The target is aspartyl-tRNA synthetase from Enterobacteriaceae; the chain shown may be one domain of it.

Target sequence: MTFAEAERRYGSDKPDLRNPMELVDVADLLKSVEFAVFAGPANDPKGRVAALRVPGGAQLSRKQIDDYGNFVKIYGAKGLAYIKVNDRAKGLDGINSPVAKFLTADIVDAILERTGAQNGDMIFFGADNKKVVADALGARCV

Starting nanobody, numbered sequentially along the chain: QVQLVESGGGLVQAGGSLRLSCAASGSISNIDFLGWYRQAPGKQRELVAAILMGGMLDYADSVKGRFTLSRDNAKNTVYLQMNSLKPEDTAVYYCNVYLGRDYWGQGTQVTVSS

Structure prediction before any mutation:
Amino acid sequence: MTFAEAERRYGSDKPDLRNPMELVDVADLLKSVEFAVFAGPANDPKGRVAALRVPGGAQLSRKQIDDYGNFVKIYGAKGLAYIKVNDRAKGLDGINSPVAKFLTADIVDAILERTGAQNGDMIFFGADNKKVVADALGARCV
Amino acid sequence: QVQLVESGGGLVQAGGSLRLSCAASGSISNIDFLGWYRQAPGKQRELVAAILMGGMLDYADSVKGRFTLSRDNAKNTVYLQMNSLKPEDTAVYYCNVYLGRDYWGQGTQVTVSS
């Protein structure tokens, strides 16, 4: 999948129609975590915490991840968190993430199940008001 | 293989200020999470302030407006400026960075007398 194809598939023209099945709501899983970046929007009626599964995304280079982080700022996103899925069967012990320390094994298992993530995938999280999350994650994969 | 060394802790009167430093043995420009935690006696370690990928700053409600997290990538150093200190800020403060895994410093004691 090319970079241009990923943009086209993930919603430049009709994000609501193209993205409902790609963006997975996870706010309900994150309301009680001791990390305000997730818990704040998760408990806000106007907020959203959404996950975007990127198949094969664990192969993304550091530069590609940084470029994506800079790209989502264009849409007003304040920052980006991610999970790399190395060994789905191990749950929390099988992921790499800068925010894993705020998550329990049960929360990680639920996120992996709900997103359908598999070994070699990446999951990006958007956490802000509903419009910012939709624009940032809907406009960008890879 | 990243080593973190905190400094700048000490004893200060309530209302005073301290600046904590965390010197990293390697580059911190590619770090997806930088943070300061604290642990008071008999309590669990809690996040005080953090910088996430993309530059988002997160502060605990108890320190908002009083603490400022910053970094100097050229010096591989993270700072925590702590103003208007209160006795309840007394704790050991730990620097944390994520670079493929979490790295922790040894901690520096901050004691705020009333």

All structures and binding effects described here were computed; none was measured.

## Mutant 1: F33L and M56A

Together, the F33L and M56A mutations were computed to be strongly favorable, relative to the starting nanobody. F33, in CDR1, had packed on target residues F35, K101 and F102; L33 kept the two phenylalanines and exchanged K101 for P98. M56, in CDR2, had lain against V37 and K78 of the target. A56 kept both contacts despite its small side chain, and its backbone paired with that of K78. Nearby, the binder's L52 moved off F35 and onto G79, L80 and A81. A compact aliphatic residue probably suits the greasy surface around F35 and F102, but the two mutations were not separated, so neither can take the credit. Both were carried into the new reference.

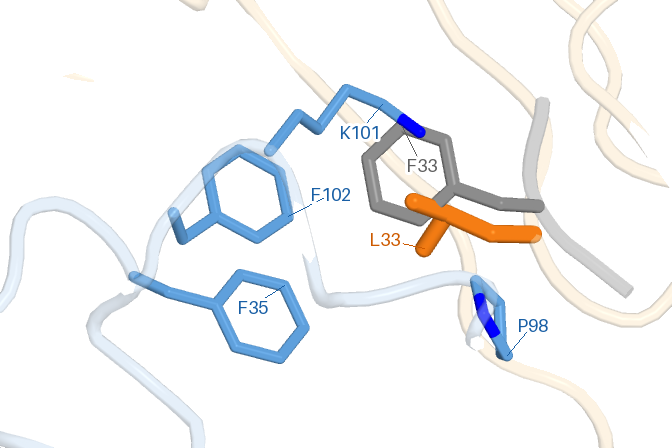
Close-up of F33L, with the old side chain in gray, the new one in orange and target residues F35, P98, K101 and F102 in blue. The close-ups each come from a single predicted structure, whose polar contacts are dashed; only those that persist from model to model count as bonds in the text.

## Mutant 2: A56W and N96Y

A56W combined with N96Y was computed to be unfavorable, and the reference did not change. W56 kept the contacts with V37 and K78 and added G79, L80, G126 and A127 of the target. In CDR3, N96 had only just reached K101, whereas Y96 packed on it. The cost showed elsewhere: the binder's L33 lost both F35 and F102, and Y37 in the framework lost F102. One inference is that the added bulk disturbed this hydrophobic packing, though the pair leaves open which mutation was responsible.

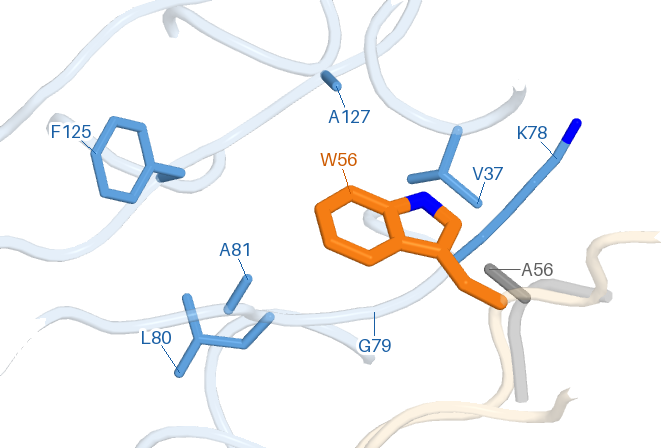
Close-up of A56W, with target residues V37, K78, G79, L80, A81, F125 and A127.

## Mutant 3: L33I

The L33I mutation, in CDR1, was computed to be unfavorable, so L33 stayed in the reference. Isoleucine packed on the same three target residues as leucine: F35, P98 and F102. The two side chains are equally greasy and equal in size, differing only in where they branch. The contact list therefore does not explain the loss; a poorer fit of the branched shape is possible, but only a guess.

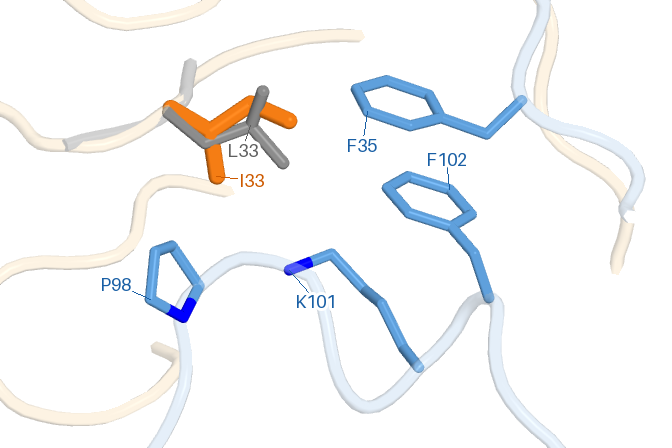
Close-up of L33I, with target residues F35, P98, K101 and F102.

## Mutant 4: L52F and G54S

L52F and G54S, both in CDR2, were together computed to be strongly unfavorable, and neither was kept. L52 had packed on G79, L80 and A81 of the target; F52 kept G79 and A81, lost L80, and reached F35 and V99. S54 gained a side-chain hydrogen bond to the backbone of K78, where G54 had made only slight contact. Meanwhile the neighboring M53 lost both its packing on L80 and its backbone pairing with that residue. Losing this pairing probably outweighed the new contacts, but the result cannot be assigned to either mutation.

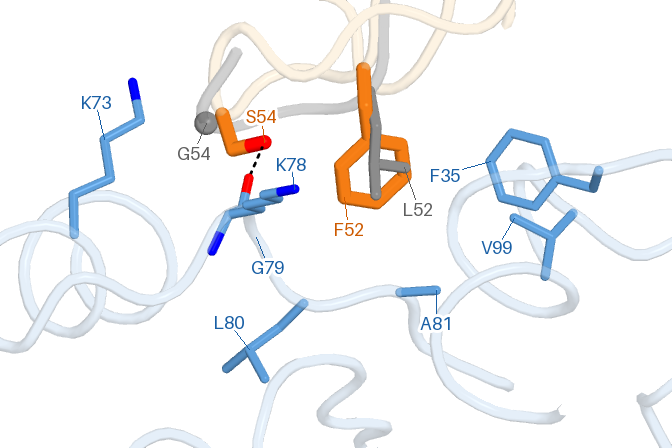
Close-up of L52F and G54S, with target residues F35, K73, K78, G79, L80, A81 and V99.

## Mutant 5: L57Y

L57Y was computed to be unfavorable, and the reference stood. This CDR2 position sits at the edge of the interface: leucine and tyrosine alike made only a glancing contact with V37 of the target. Elsewhere the model even gained a little, with L52 reaching F35 and the backbone of G100 hydrogen bonding to N96. The contacts give no reason for the drop.

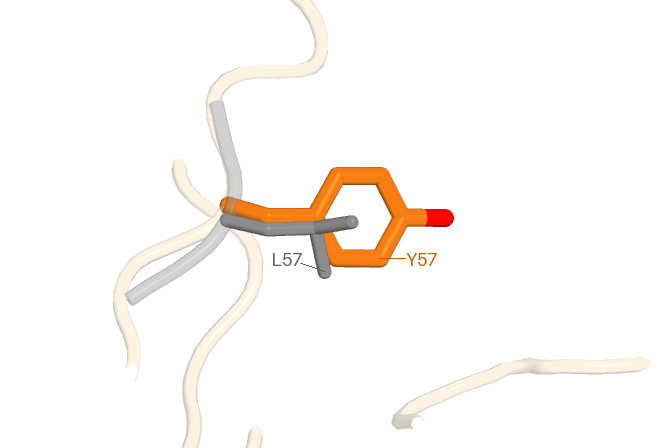
Close-up of L57Y, with no target residue close enough to be drawn.

## Mutant 6: G54D

The G54D mutation was computed to be unfavorable and was not carried forward. On contacts alone it looked promising: D54 packed on K73, K78, G79 and L80 of the target, and its side chain hydrogen bonded to the backbone of G79 and L80. Yet no salt bridge formed with either lysine, M53 lost its backbone pairing with L80, and L52 lost L80 and A81. The likeliest reading is that the new polar contacts did not repay the disruption of the residues beside them.

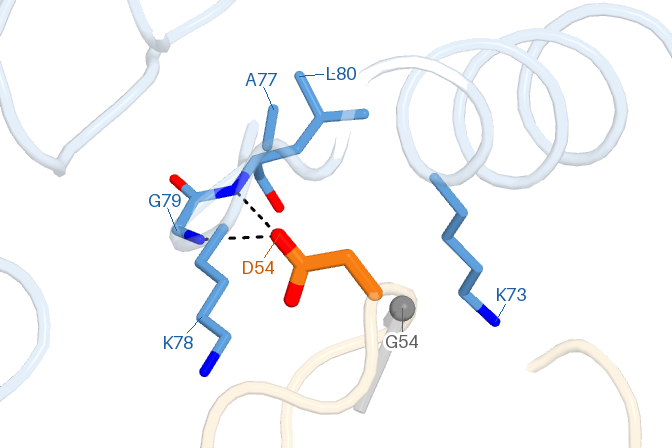
Close-up of G54D, with target residues K73, A77, K78, G79 and L80.

## Mutant 7: N30D and Y98D

N30D in CDR1 and Y98D in CDR3 were jointly computed to be strongly unfavorable, leaving the reference as it was. N30 had packed on the target's D66; D30 put a second negative charge beside it. Y98 had packed on S97 and P98, with a side-chain hydrogen bond to the backbone of S97. D98 kept only P98, though it gained a salt bridge with K101. Like-charge repulsion at position 30 and the loss of an aromatic ring at 98 could both have contributed, in proportions this mutant cannot reveal.

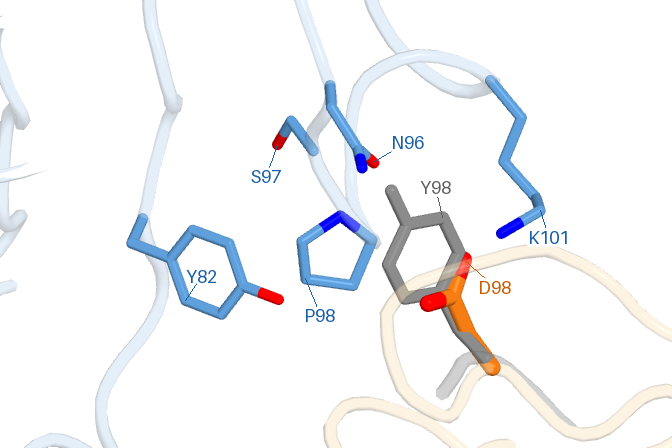
Close-up of Y98D, with target residues Y82, N96, S97, P98 and K101.

## Mutant 8: L33F and Y98W

The combination of L33F and Y98W was computed to be unfavorable, and the reference kept L33 and Y98. F33 restored the starting residue and its packing on F35, K101 and F102 of the target, giving up P98. W98 packed on N96, S97 and P98 but lost the hydrogen bond to the backbone of S97. In CDR2, G55 and A56 both lost their backbone pairing with K78. That loss may explain part of the result, but the mutant does not show which mutation caused it.

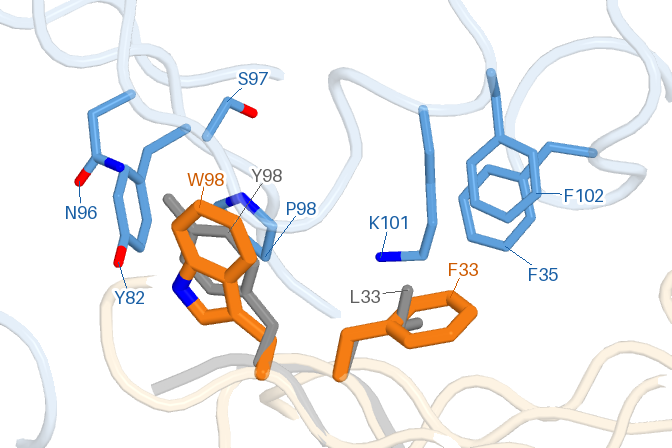
Close-up of Y98W and L33F, with target residues F35, Y82, N96, S97, P98, K101 and F102.

## Mutant 9: L52F and A56I

L52F with A56I was computed to be strongly unfavorable; the reference was retained. F52 packed on F35, V37, A81 and V99 of the target, losing G79 and L80. I56 held on to K78 but lost V37 and the backbone pairing with K78. As in mutant 4, the other one carrying L52F, M53 lost its packing on L80 and its backbone pairing there. This recurrence makes a ring at position 52 a suspect, though L52F was never tried alone.

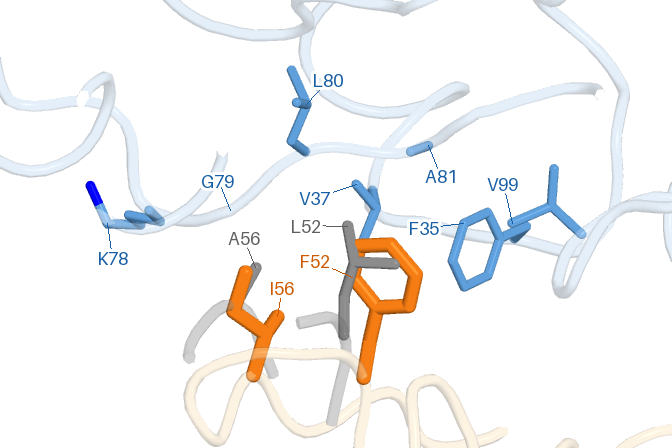
Close-up of L52F and A56I, with target residues F35, V37, K78, G79, L80, A81 and V99.

## Mutant 10: D32S

The D32S mutation was computed to be strongly unfavorable, so D32 remained. In CDR1, D32 had formed a salt bridge with R62 of the target, a hydrogen bond to Y82, and packing on Y82 and P98. S32 kept everything except the salt bridge. Serine carries no charge to pair with the arginine, which probably accounts for much of the loss. The backbone of N30 gained a hydrogen bond to R62, evidently not enough to compensate.

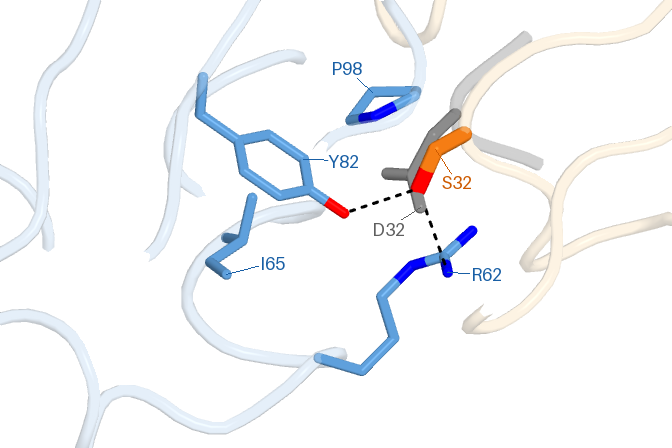
Close-up of D32S, with target residues R62, I65, Y82 and P98.

## Mutant 11: D32P and G54L

D32P and G54L together were computed to be unfavorable, and neither entered the reference. P32 still packed on Y82 and P98 of the target but lost both the salt bridge with R62 and the hydrogen bond to Y82. L54 packed on G69, K73, A77, K78 and G79, far more than the glycine had touched. Proline can neither carry the charge nor replace the side-chain hydrogen bond, so D32P is the likelier culprit, although this mutant alone cannot prove it.

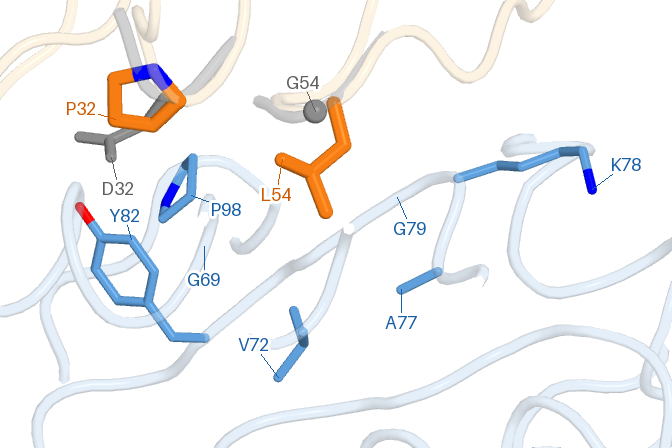
Close-up of G54L and D32P, with target residues G69, V72, A77, K78, G79, Y82 and P98.

## Mutant 12: G54L

Taken alone, G54L was computed to be favorable and joined the reference. L54 packed on G69, K73, A77, G79 and L80 of the target, where G54 had barely made contact. The backbone pairing of G55 with K78 was lost, as was A56's packing on that lysine, but M53 kept its pairing with L80. A greasy side chain probably gains by covering this patch. Since mutant 11 was compared with the same reference, the difference between the two points to D32P as harmful.

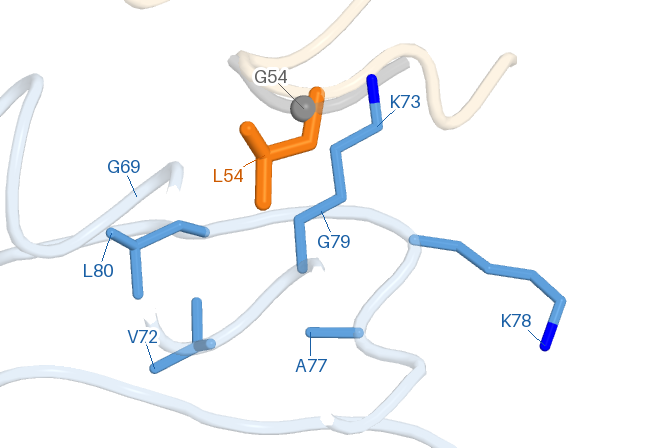
Close-up of G54L, with target residues G69, V72, K73, A77, K78, G79 and L80.

## Mutant 13: D58S

D58S, also in CDR2, was computed to be favorable and became part of the reference. The recorded contacts did not change: both side chains packed on F35 and A36 of the target and hydrogen bonded to the backbone of A36. They therefore do not explain the gain. What did change was charge, and losing a negative one near the target's acidic E34 may have helped.

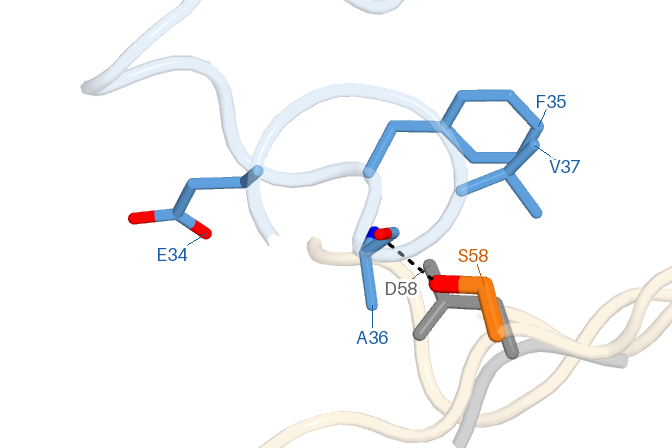
Close-up of D58S, with target residues E34, F35, A36 and V37.

## Mutant 14: Y98W

On its own, Y98W was computed to be neutral, and the reference kept the tyrosine. W98 retained the side-chain hydrogen bond to the backbone of S97 and the packing on S97 and P98, while adding contacts with Y82 and N96 of the target. Either aromatic residue seems able to fill this CDR3 position. That shifts suspicion for mutant 8 toward L33F, with the caution that the reference had changed in between.

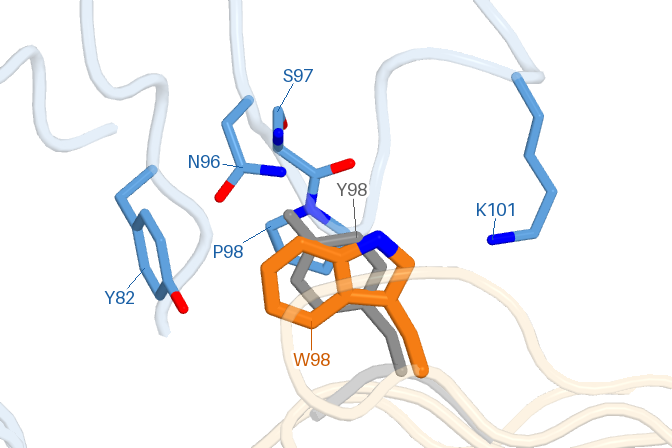
Close-up of Y98W, with target residues Y82, N96, S97, P98 and K101.

## Mutant 15: N96D

The N96D mutation was computed to be neutral and was not adopted. N96, in CDR3, had only brushed K101 of the target; D96 formed a salt bridge with it. A new salt bridge might be expected to help, but the binder's D102 already paired with this lysine, so a second acid may have added little.

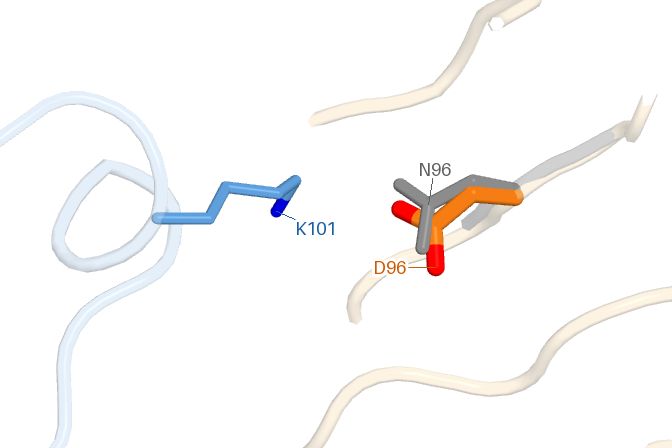
Close-up of N96D, with target residue K101.

## Mutant 16: L54G and G55H

L54G plus G55H was computed to be strongly unfavorable, and the reference held. G54 lost all the packing that L54 had made on G69, K73, A77, G79 and L80 of the target. H55 hydrogen bonded to K73 and packed on K73 and K78, but M53 lost its backbone pairing with L80 and L52 lost G79 and L80. The lost hydrophobic cover is a plausible cause, though the share due to G55H is unknown.

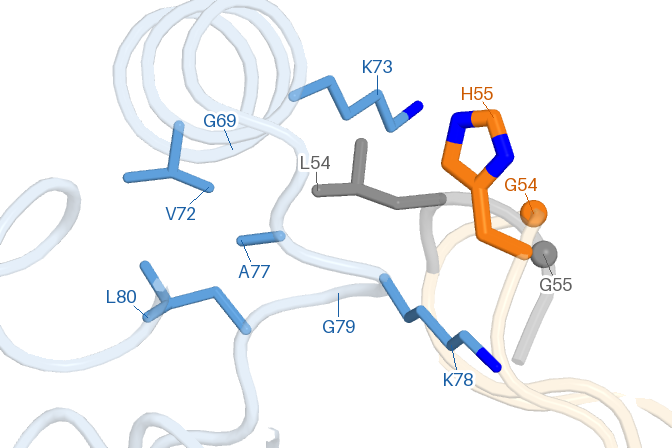
Close-up of L54G and G55H, with target residues G69, V72, K73, A77, K78, G79 and L80.

## Mutant 17: L99Y

L99Y was computed to be neutral, so L99 stayed. In CDR3, L99 had only skimmed R62 of the target, while Y99 packed on it. The extra contact brought no predicted gain, perhaps because D32 already engaged that arginine.

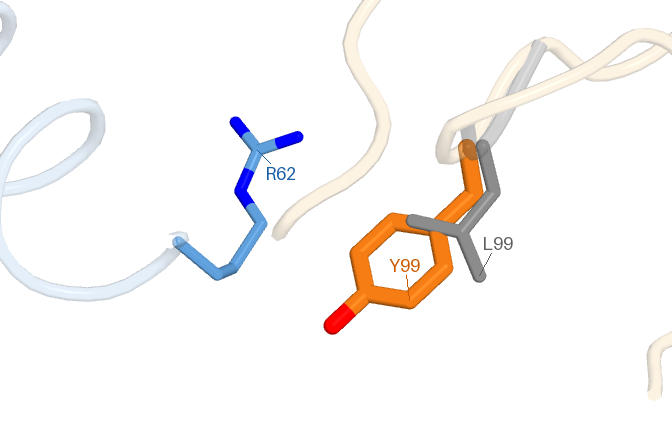
Close-up of L99Y, with target residue R62.

## The best design and what this target wants

The best design was the reference from mutant 13, carrying F33L, G54L, M56A and D58S. It was computed to be strongly favorable relative to the starting nanobody.

Final sequence: QVQLVESGGGLVQAGGSLRLSCAASGSISNIDLLGWYRQAPGKQRELVAAILMLGALSYADSVKGRFTLSRDNAKNTVYLQMNSLKPEDTAVYYCNVYLGRDYWGQGTQVTVSS

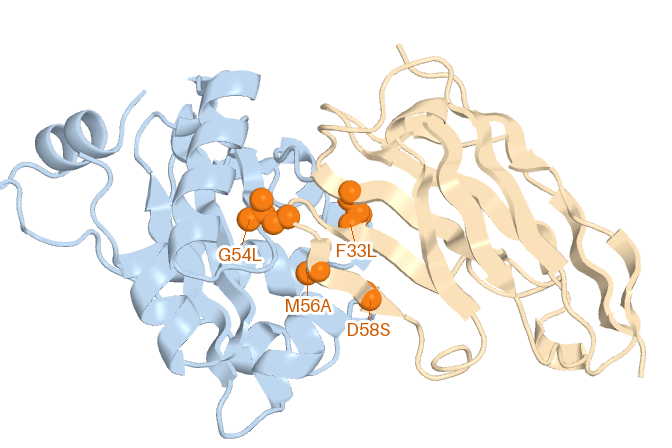
The whole final complex, with the target in pale blue, the binder in pale orange and the side chains that differ from the start as orange spheres.

The predictions favor a binder that matches a greasy surface flanked by positive charges. In CDR1, position 32 wants an acid to pair with the target's R62: serine was predicted to be much worse, and proline appeared harmful too. Position 33 favors leucine, toward F35, P98 and F102; isoleucine was worse, and phenylalanine looked weaker, though only in combinations.

In CDR2, leucine at 54 covers the patch from G69 to L80, where aspartate was unfavorable and serine fared badly alongside L52F. Position 52 is best left as leucine, since both mutants with phenylalanine there did poorly. Alanine is the safest choice at 56; tryptophan and isoleucine appeared only in losing pairs. Serine was preferred to aspartate at 58, and leucine to tyrosine at 57, without a clear reason from contacts. The backbone pairing between M53 and the target's L80 deserves protection, as every mutant that lost it was predicted to be worse.

In CDR3, an aromatic residue suits position 98, with tyrosine and tryptophan about equal. D102 pairs with K101 but was never varied, nor were the framework residues Y37 and L47, which pack on F102.

The main things to avoid are a negative charge near D66, bulk that disturbs the packing of CDR2, and judging a mutation by its number of contacts: several mutants gained contacts and were still predicted to be no better, or worse.